The target is a bacterial protein containing a tyrosine-specific protein phosphatase domain. Its binding site combined an exposed strand edge with the helices and loops on either side.

Target sequence: MPGADVDAWLAKVKATGIRSIICLLADDQLHLYDDLPGGLLSYYRAAGFIVEHVPARDHQHPPLTQKHLDEIWRAYQSFPKPVLVHCSAGIDRTGRAIDHIRRQLGVTS

Starting minibinder: RRRLRRLLRALLDMLDADPLDDGATLAVAFAGEPVPPEAFPGESTEVAETPSGRRVTVTFEEVGDQLFATLRVR

Folding the sequences together gives this model.
Amino acid sequence: MPGADVDAWLAKVKATGIRSIICLLADDQLHLYDDLPGGLLSYYRAAGFIVEHVPARDHQHPPLTQKHLDEIWRAYQSFPKPVLVHCSAGIDRTGRAIDHIRRQLGVTS
Amino acid sequence: RRRLRRLLRALLDMLDADPLDDGATLAVAFAGEPVPPEAFPGESTEVAETPSGRRVTVTFEEVGDQLFATLRVR
């Protein structure tokens, strides 16, 4: 059943026009999907998305380290847009990532 | 605008289908099109509801010609 739920989600992501995914799920969250052939990231790539995985543990302070932020910014710069950045429940890792990208764009543009 | 409302509906559908647990934050960055009208000079926040009844805070922000949309389940 996890594969069908993921397929339905990815169909919606594609319908939105998204081309790339930056996945912030920690390795332990990602392993919940090990029953999928090749794992969750393989499902993303098979659906045609360009994918970067920047695993970030939930409930950390800061929510993302500078290493995380640098990797996210590098991926965003090179990826075809639109780009989806996602995490799961917990401290707002996705929000911090988006704030970083927006700040970087304000400096470089 | 019609494009922004279509975009919001698509994002809500996408969030509603997300197999991850509640509290997931989605963010989508757009380059070029669709660029929001000047009615969004910086940031706009709305509360919306997904088809399944999940309450979502949606923040739109423009940086240059790029639109950012961030969805947070409430």

The binder's first strand paired with target Val83 and Val85. Its helix and the following loop lay near target Trp9, while its later strands covered target Ile98 to Leu105. All structures and outcomes here were computed, and none was checked by experiment.

Every edit was made to the incumbent, the best binder so far, which changed only where stated. Below, spelled-out residues belong to the binder and three-letter residues to the target.

## Trial 1: positions 14 and 18

Once methionine 14 to glutamine and aspartate 18 to glycine were made, the predicted interaction weakened. Glutamine added a hydrogen bond to Trp9 but gave up methionine's packing against Val13 and Ile18, and glycine only grazed Trp9. Losing nonpolar contact may have outweighed the new bond.

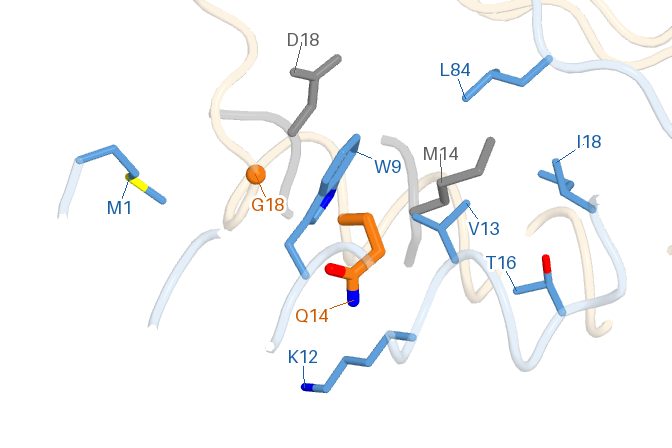
Methionine 14 to glutamine and aspartate 18 to glycine near Trp9, Val13 and Ile18, with old side chains gray, new ones orange and target residues blue. Each close-up shows one of several predicted models, with close polar atoms joined by dashes; the text goes by what most predictions agree on, which may be fewer bonds.

## Trial 2: positions 10 and 63

As a result of alanine 10 to phenylalanine and valine 63 to phenylalanine, predicted affinity held. The helix ring at 10 merely brushed Ala15 and Thr16. The strand ring at 63 kept Leu105 and traded Arg102 for Gly106, apparently an even exchange.

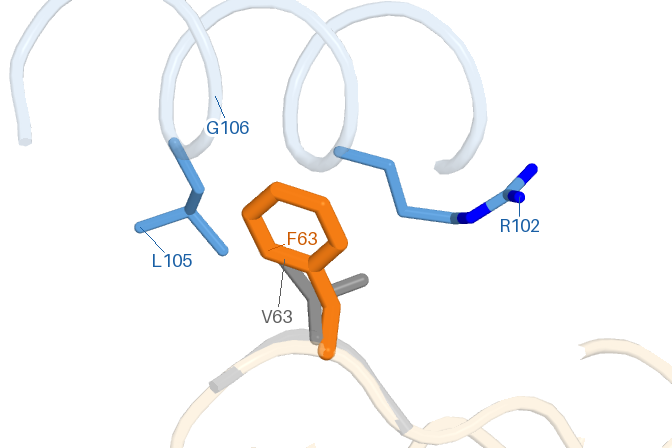
Valine 63 to phenylalanine, with Arg102, Leu105 and Gly106.

## Trial 3: positions 61 and 66

With glutamate 61 to serine and glutamine 66 to asparagine, the design was expected to come out level with the incumbent. Serine replaced a salt bridge to Arg102 with a hydrogen bond, and the shorter amide still reached Tyr76. Both polar links survived in some form.

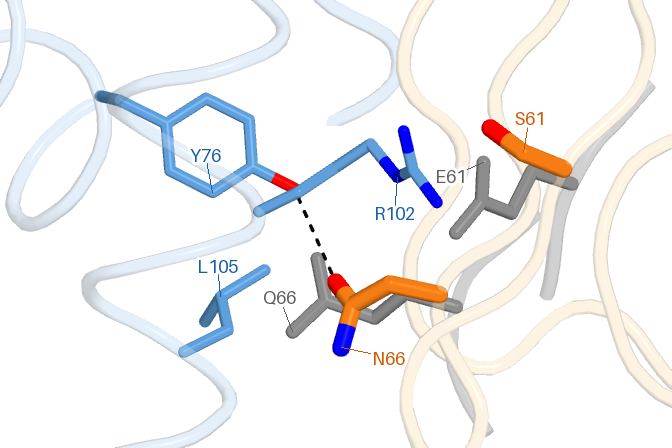
Glutamate 61 to serine and glutamine 66 to asparagine, with Arg102 and Tyr76.

## Trial 4: positions 11 and 63

Once leucine 11 to serine and valine 63 to tryptophan were made, the predicted interaction was severely undermined. No reliable bound arrangement emerged. Tryptophan may have been too bulky for valine's place against Arg102 and Leu105, or leucine, which scarcely met Thr16, may have supported the binder's fold.

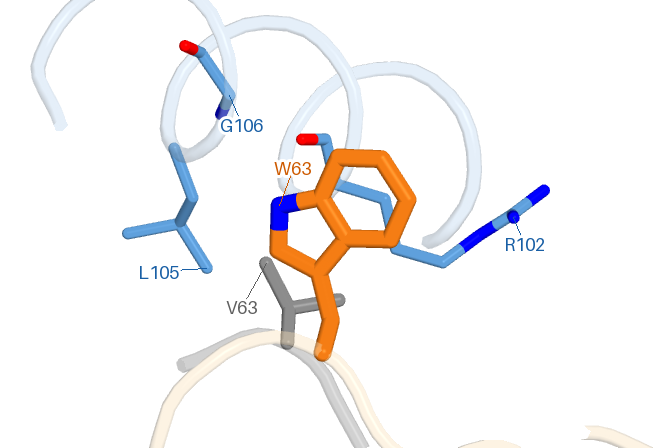
Valine 63 to tryptophan, with Arg102, Leu105 and Gly106.

## Trial 5: positions 10 and 27

After alanine 10 to histidine and alanine 27 to tyrosine, modeled affinity was essentially unchanged. Histidine touched Thr16, as alanine had. Tyrosine kept the backbone pairing with Val85 and extended its packing from Ile98 to Thr94 and Gly95, suggesting room for a ring but little reward.

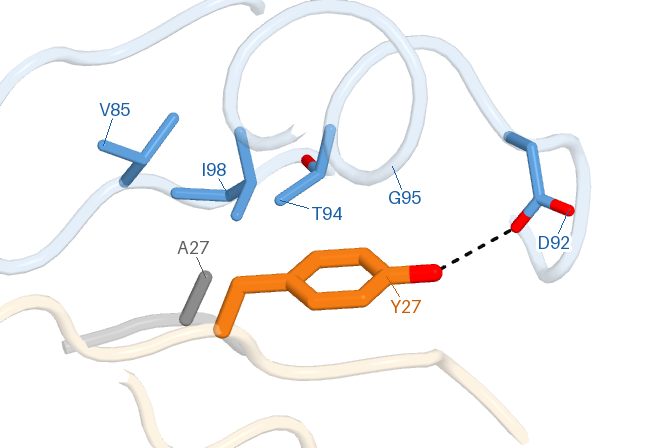
Alanine 27 to tyrosine, with Val85, Thr94, Gly95 and Ile98.

## Trial 6: positions 20 and 72

Leucine 20 to methionine and arginine 72 to valine gave a predicted tie with the incumbent. The flexible methionine reached beyond Leu25 and Tyr33 to Trp9, His86 and Ser88, while valine lost the salt bridge to Asp92. The effects may have canceled, or both been small.

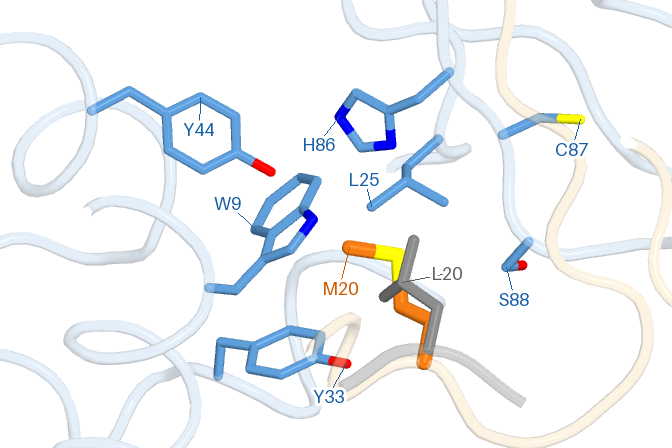
Leucine 20 to methionine among Trp9, Leu25, Tyr33 and His86.

## Trial 7: positions 14 and 19

Once methionine 14 to glutamine and proline 19 to alanine were made, the modeled interaction suffered. Neither new residue kept a steady contact, whereas methionine had packed against Val13 and Ile18, and proline against Val6 and Trp9. Neighboring leucine 20 also let go, suggesting the whole segment had loosened.

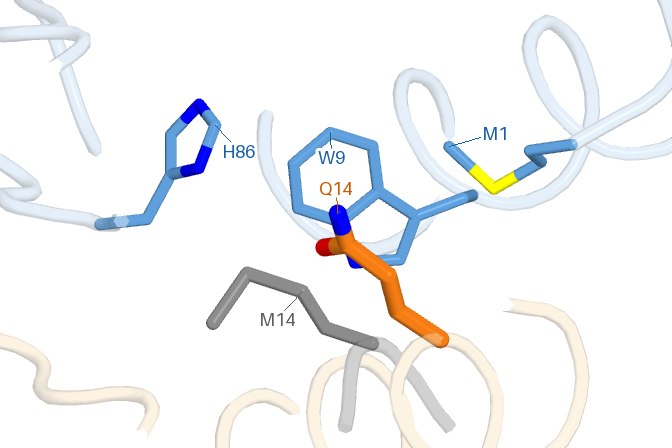
Methionine 14 to glutamine, with Met1, Trp9 and His86, and the old binder laid onto the new pose.

## Trial 8: positions 18 and 20

With aspartate 18 to alanine and leucine 20 to alanine, predicted affinity stayed about the same. Alanine 18 still met Trp9, but alanine 20 lost Leu25 and barely reached Tyr33. New contacts elsewhere, including backbone pairing between threonine 25 and Cys87, perhaps compensated.

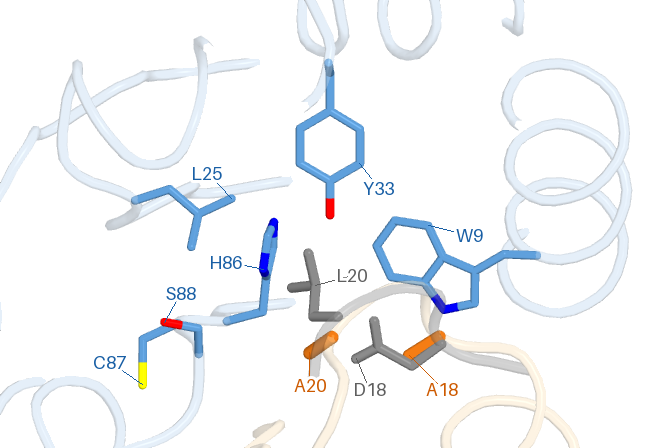
Aspartate 18 and leucine 20 to alanine, with Trp9, Leu25 and Tyr33.

## Trial 9: positions 10 and 20

Alanine 10 to leucine and leucine 20 to phenylalanine put the design ahead in the predictions, making it the incumbent. Leucine 10 only skimmed Ala15 and Thr16. Phenylalanine kept Leu25 and Tyr33 and added Trp9, Leu40, His86 and Ser88. A ring plausibly suited this largely aromatic and nonpolar pocket, though neither edit was tested alone.

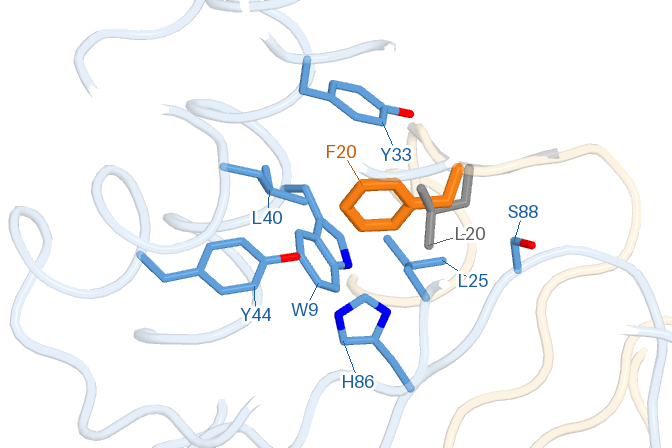
Leucine 20 to phenylalanine among Trp9, Leu25, Tyr33, Leu40 and His86.

## Trial 10: positions 18 and 31

Once aspartate 18 to glutamate and alanine 31 to leucine were made, the predicted interaction was preserved. The longer acid restored packing on Trp9, which had faded in the incumbent. Leucine, like alanine, found only Lys81, so its extra bulk seemed to buy little.

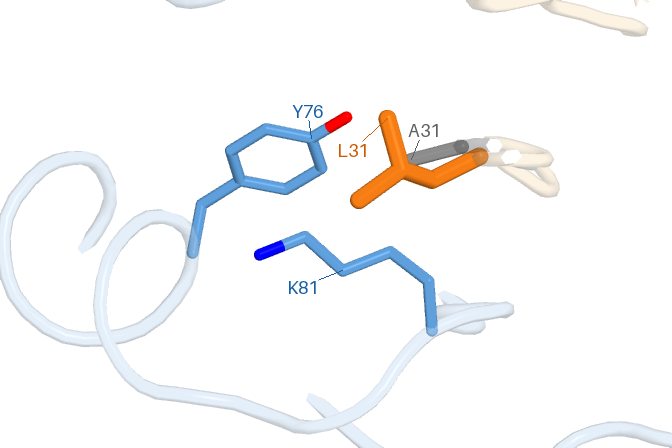
Alanine 31 to leucine, with Tyr76 and Lys81.

## Trial 11: positions 25 and 62

After threonine 25 to serine and glutamate 62 to serine, computed affinity held. Lacking threonine's methyl group, serine 25 left Thr94 and lightly touched Cys87 and Ser88. Position 62 had no lasting target contact either way.

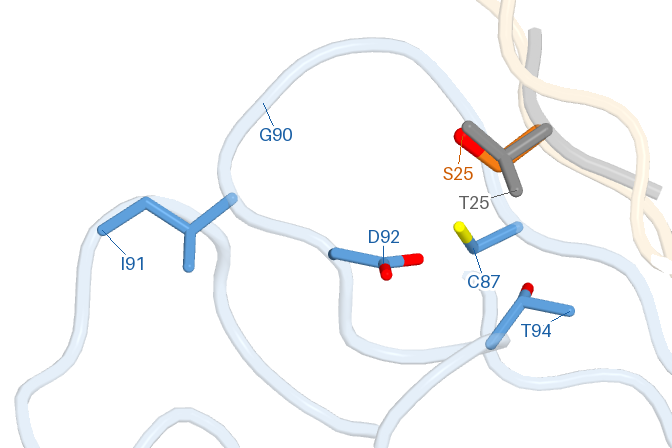
Threonine 25 to serine, with Cys87 and Thr94.

## Trial 12: positions 14 and 63

With methionine 14 to phenylalanine and valine 63 to tyrosine, the design was expected to fall far behind the incumbent. Phenylalanine gained packing on Trp9 but lost Ile18. Tyrosine left Arg102 and hydrogen-bonded to Ser109 and the Gly106 backbone. A rigid ring may have fitted position 14 poorly, but the two edits could not be separated.

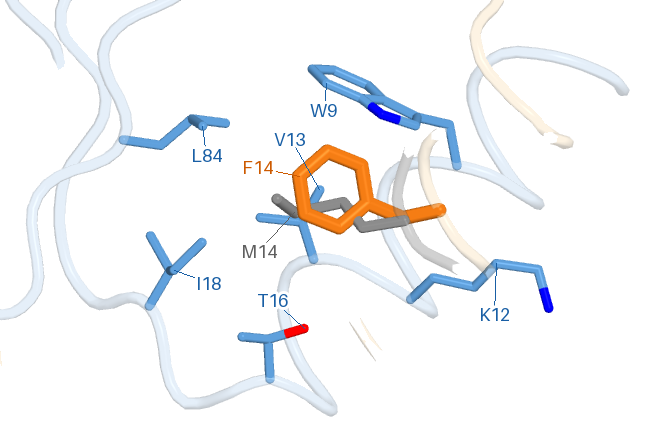
Methionine 14 to phenylalanine, with Trp9, Val13 and Ile18.

## Trial 13: positions 33 and 68

Once glutamate 33 to isoleucine and phenylalanine 68 to tyrosine were made, the predicted interaction weakened. Loop position 33 stayed clear of the target. Tyrosine kept Ile101, Arg102 and Leu105 but lost Ile98, perhaps because its hydroxyl was unwelcome on this greasy helix face.

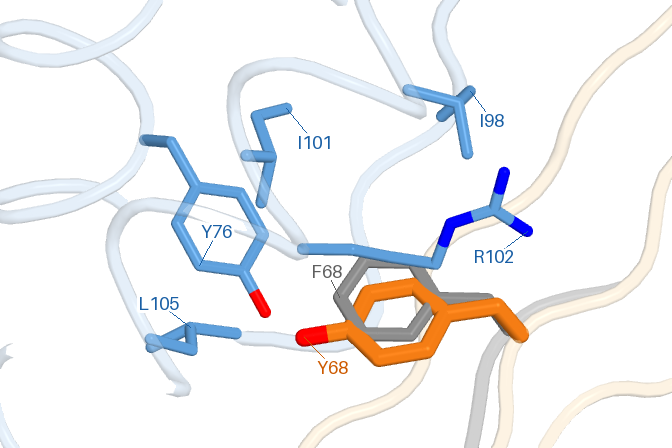
Phenylalanine 68 to tyrosine, with Ile98, Ile101 and Leu105.

## Trial 14: positions 19 and 29

As a result of proline 19 to methionine and alanine 29 to serine, predicted affinity decreased. Serine added a hydrogen bond to Tyr76. Methionine exchanged Asp5 and Val6 for Tyr33, and phenylalanine 20 lost Leu25, Leu40 and Ser88. Proline's rigidity may have helped seat its neighbor.

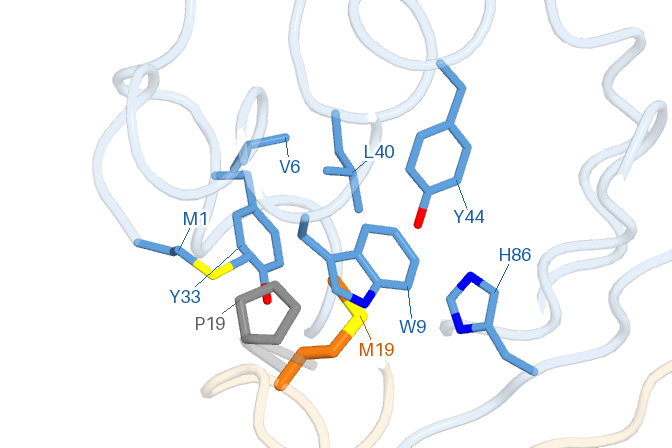
Proline 19 to methionine, with Val6, Trp9 and Tyr33.

## Trial 15: positions 34 and 64

Proline 34 to glutamine and glycine 64 to alanine were predicted to beat the incumbent, and both were carried forward. Neither loop position had held the target before. Glutamine now packed against Lys81 and Pro82, its amide well suited to the hydrogen bond formed with the Lys81 backbone. Alanine just brushed Leu105 and Ser109, so glutamine was the likelier contributor.

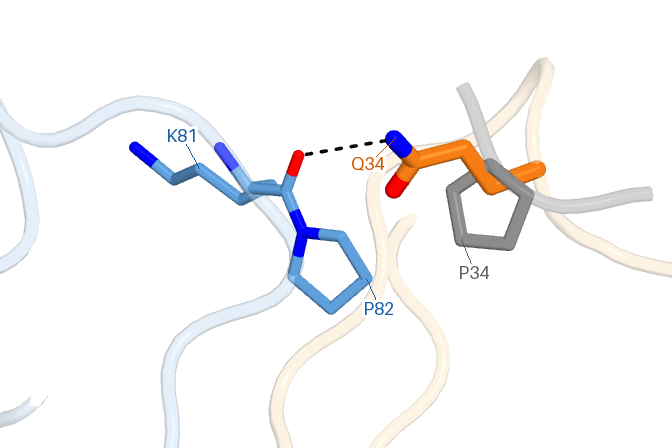
Proline 34 to glutamine, with Lys81 and Pro82.

## Trial 16: positions 17 and 19

Once alanine 17 to methionine and proline 19 to phenylalanine were made, the modeled interaction was undermined. Methionine added Ala8 and Lys12 at the helix end, but phenylalanine 19 kept only Trp9. Phenylalanine 20 slipped from Leu25 and His86, again suggesting a disturbed loop.

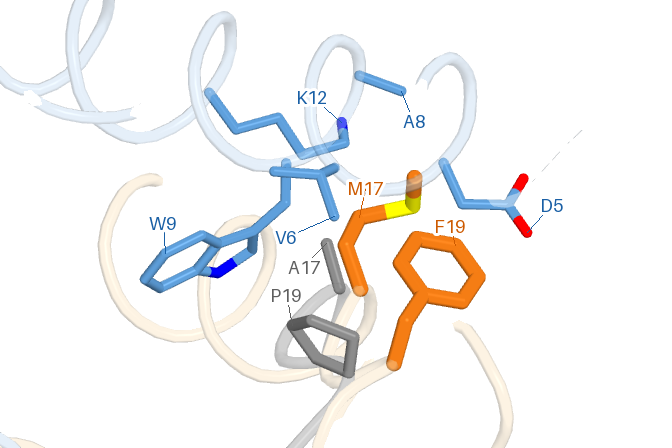
Alanine 17 to methionine and proline 19 to phenylalanine, with Val6, Trp9 and Lys12.

## Trial 17: positions 10 and 11

After leucine 10 to phenylalanine and leucine 11 to alanine, predicted affinity fell. Phenylalanine packed on Thr16 and alanine lost a faint touch there, while the binder's contacts with Leu84 and Lys81 thinned. The local changes explained little, but phenylalanine 10 had been tolerated earlier, casting suspicion on losing leucine 11.

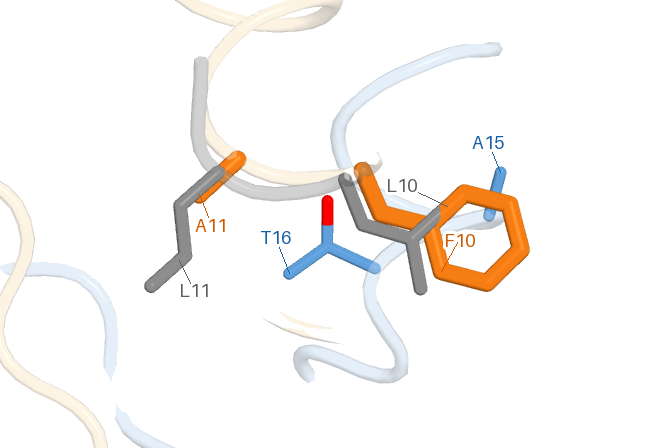
Leucine 10 to phenylalanine and leucine 11 to alanine, with Ala15 and Thr16.

## Trial 18: positions 61 and 62

With glutamate 61 to serine and glutamate 62 to serine, the design was expected to come out ahead, and it became the incumbent. Serine 61 hydrogen-bonded to Arg102 in place of the salt bridge, and position 62 remained out of contact. Elsewhere, phenylalanine 30 gained Thr16 and glutamine 66 packed on Tyr76. Each edit had appeared in an earlier tie, and the contacts did not clearly explain the gain.

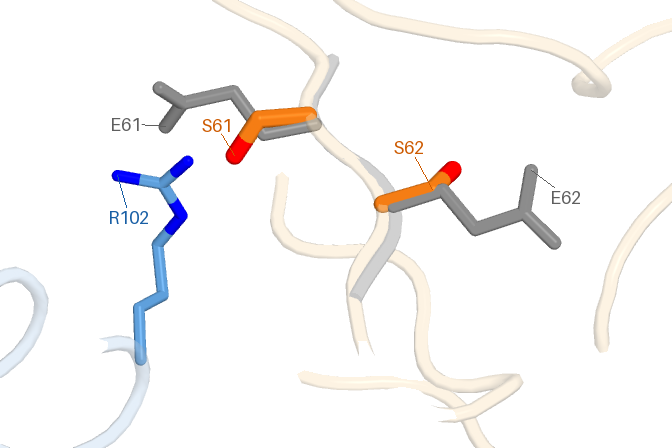
Glutamates 61 and 62 to serine, with Arg102.

## What the predictions favored

The best design combined the edits of trials 9, 15 and 18. It was predicted to bind far better than the start, with a confidently modeled interface.

Final sequence: RRRLRRLLRLLLDMLDADPFDDGATLAVAFAGEQVPPEAFPGESTEVAETPSGRRVTVTFSSVADQLFATLRVR

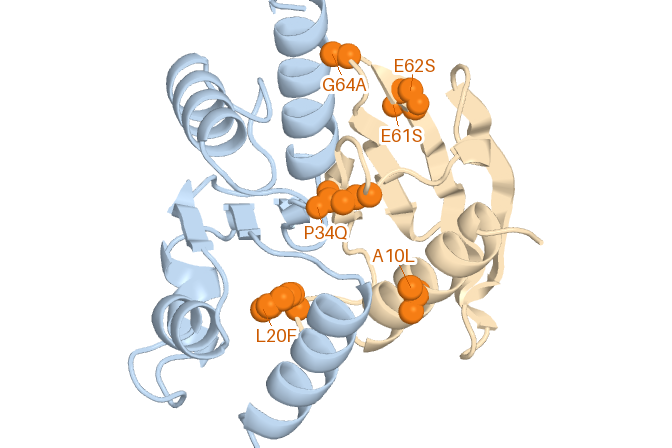
The final complex, with the target pale blue, the binder pale orange and the changed side chains as orange spheres.

The predictions favored a binder whose positions 27 and 29 paired through their backbones with Val85 and Val83, flanked by nonpolar packing. On one side, methionine 14 lay against Val13 and Ile18, proline 19 against Val6 and Trp9, and phenylalanine 20 among Leu25, Tyr33 and Leu40. On the other, phenylalanine 68 and valine 63 covered the helix bearing Ile98 and Leu105. Neutral polar side chains suited the rim, with glutamine 34 at Lys81, serine 61 at Arg102 and glutamine 66 at Tyr76.

Because edits came in pairs, the warnings were tentative. The predictions argued against replacing methionine 14 or proline 19, shrinking leucine 11, putting tyrosine at 68, or putting tryptophan or tyrosine at 63. They also showed that an added hydrogen bond was no assurance of improvement when nearby nonpolar packing was lost.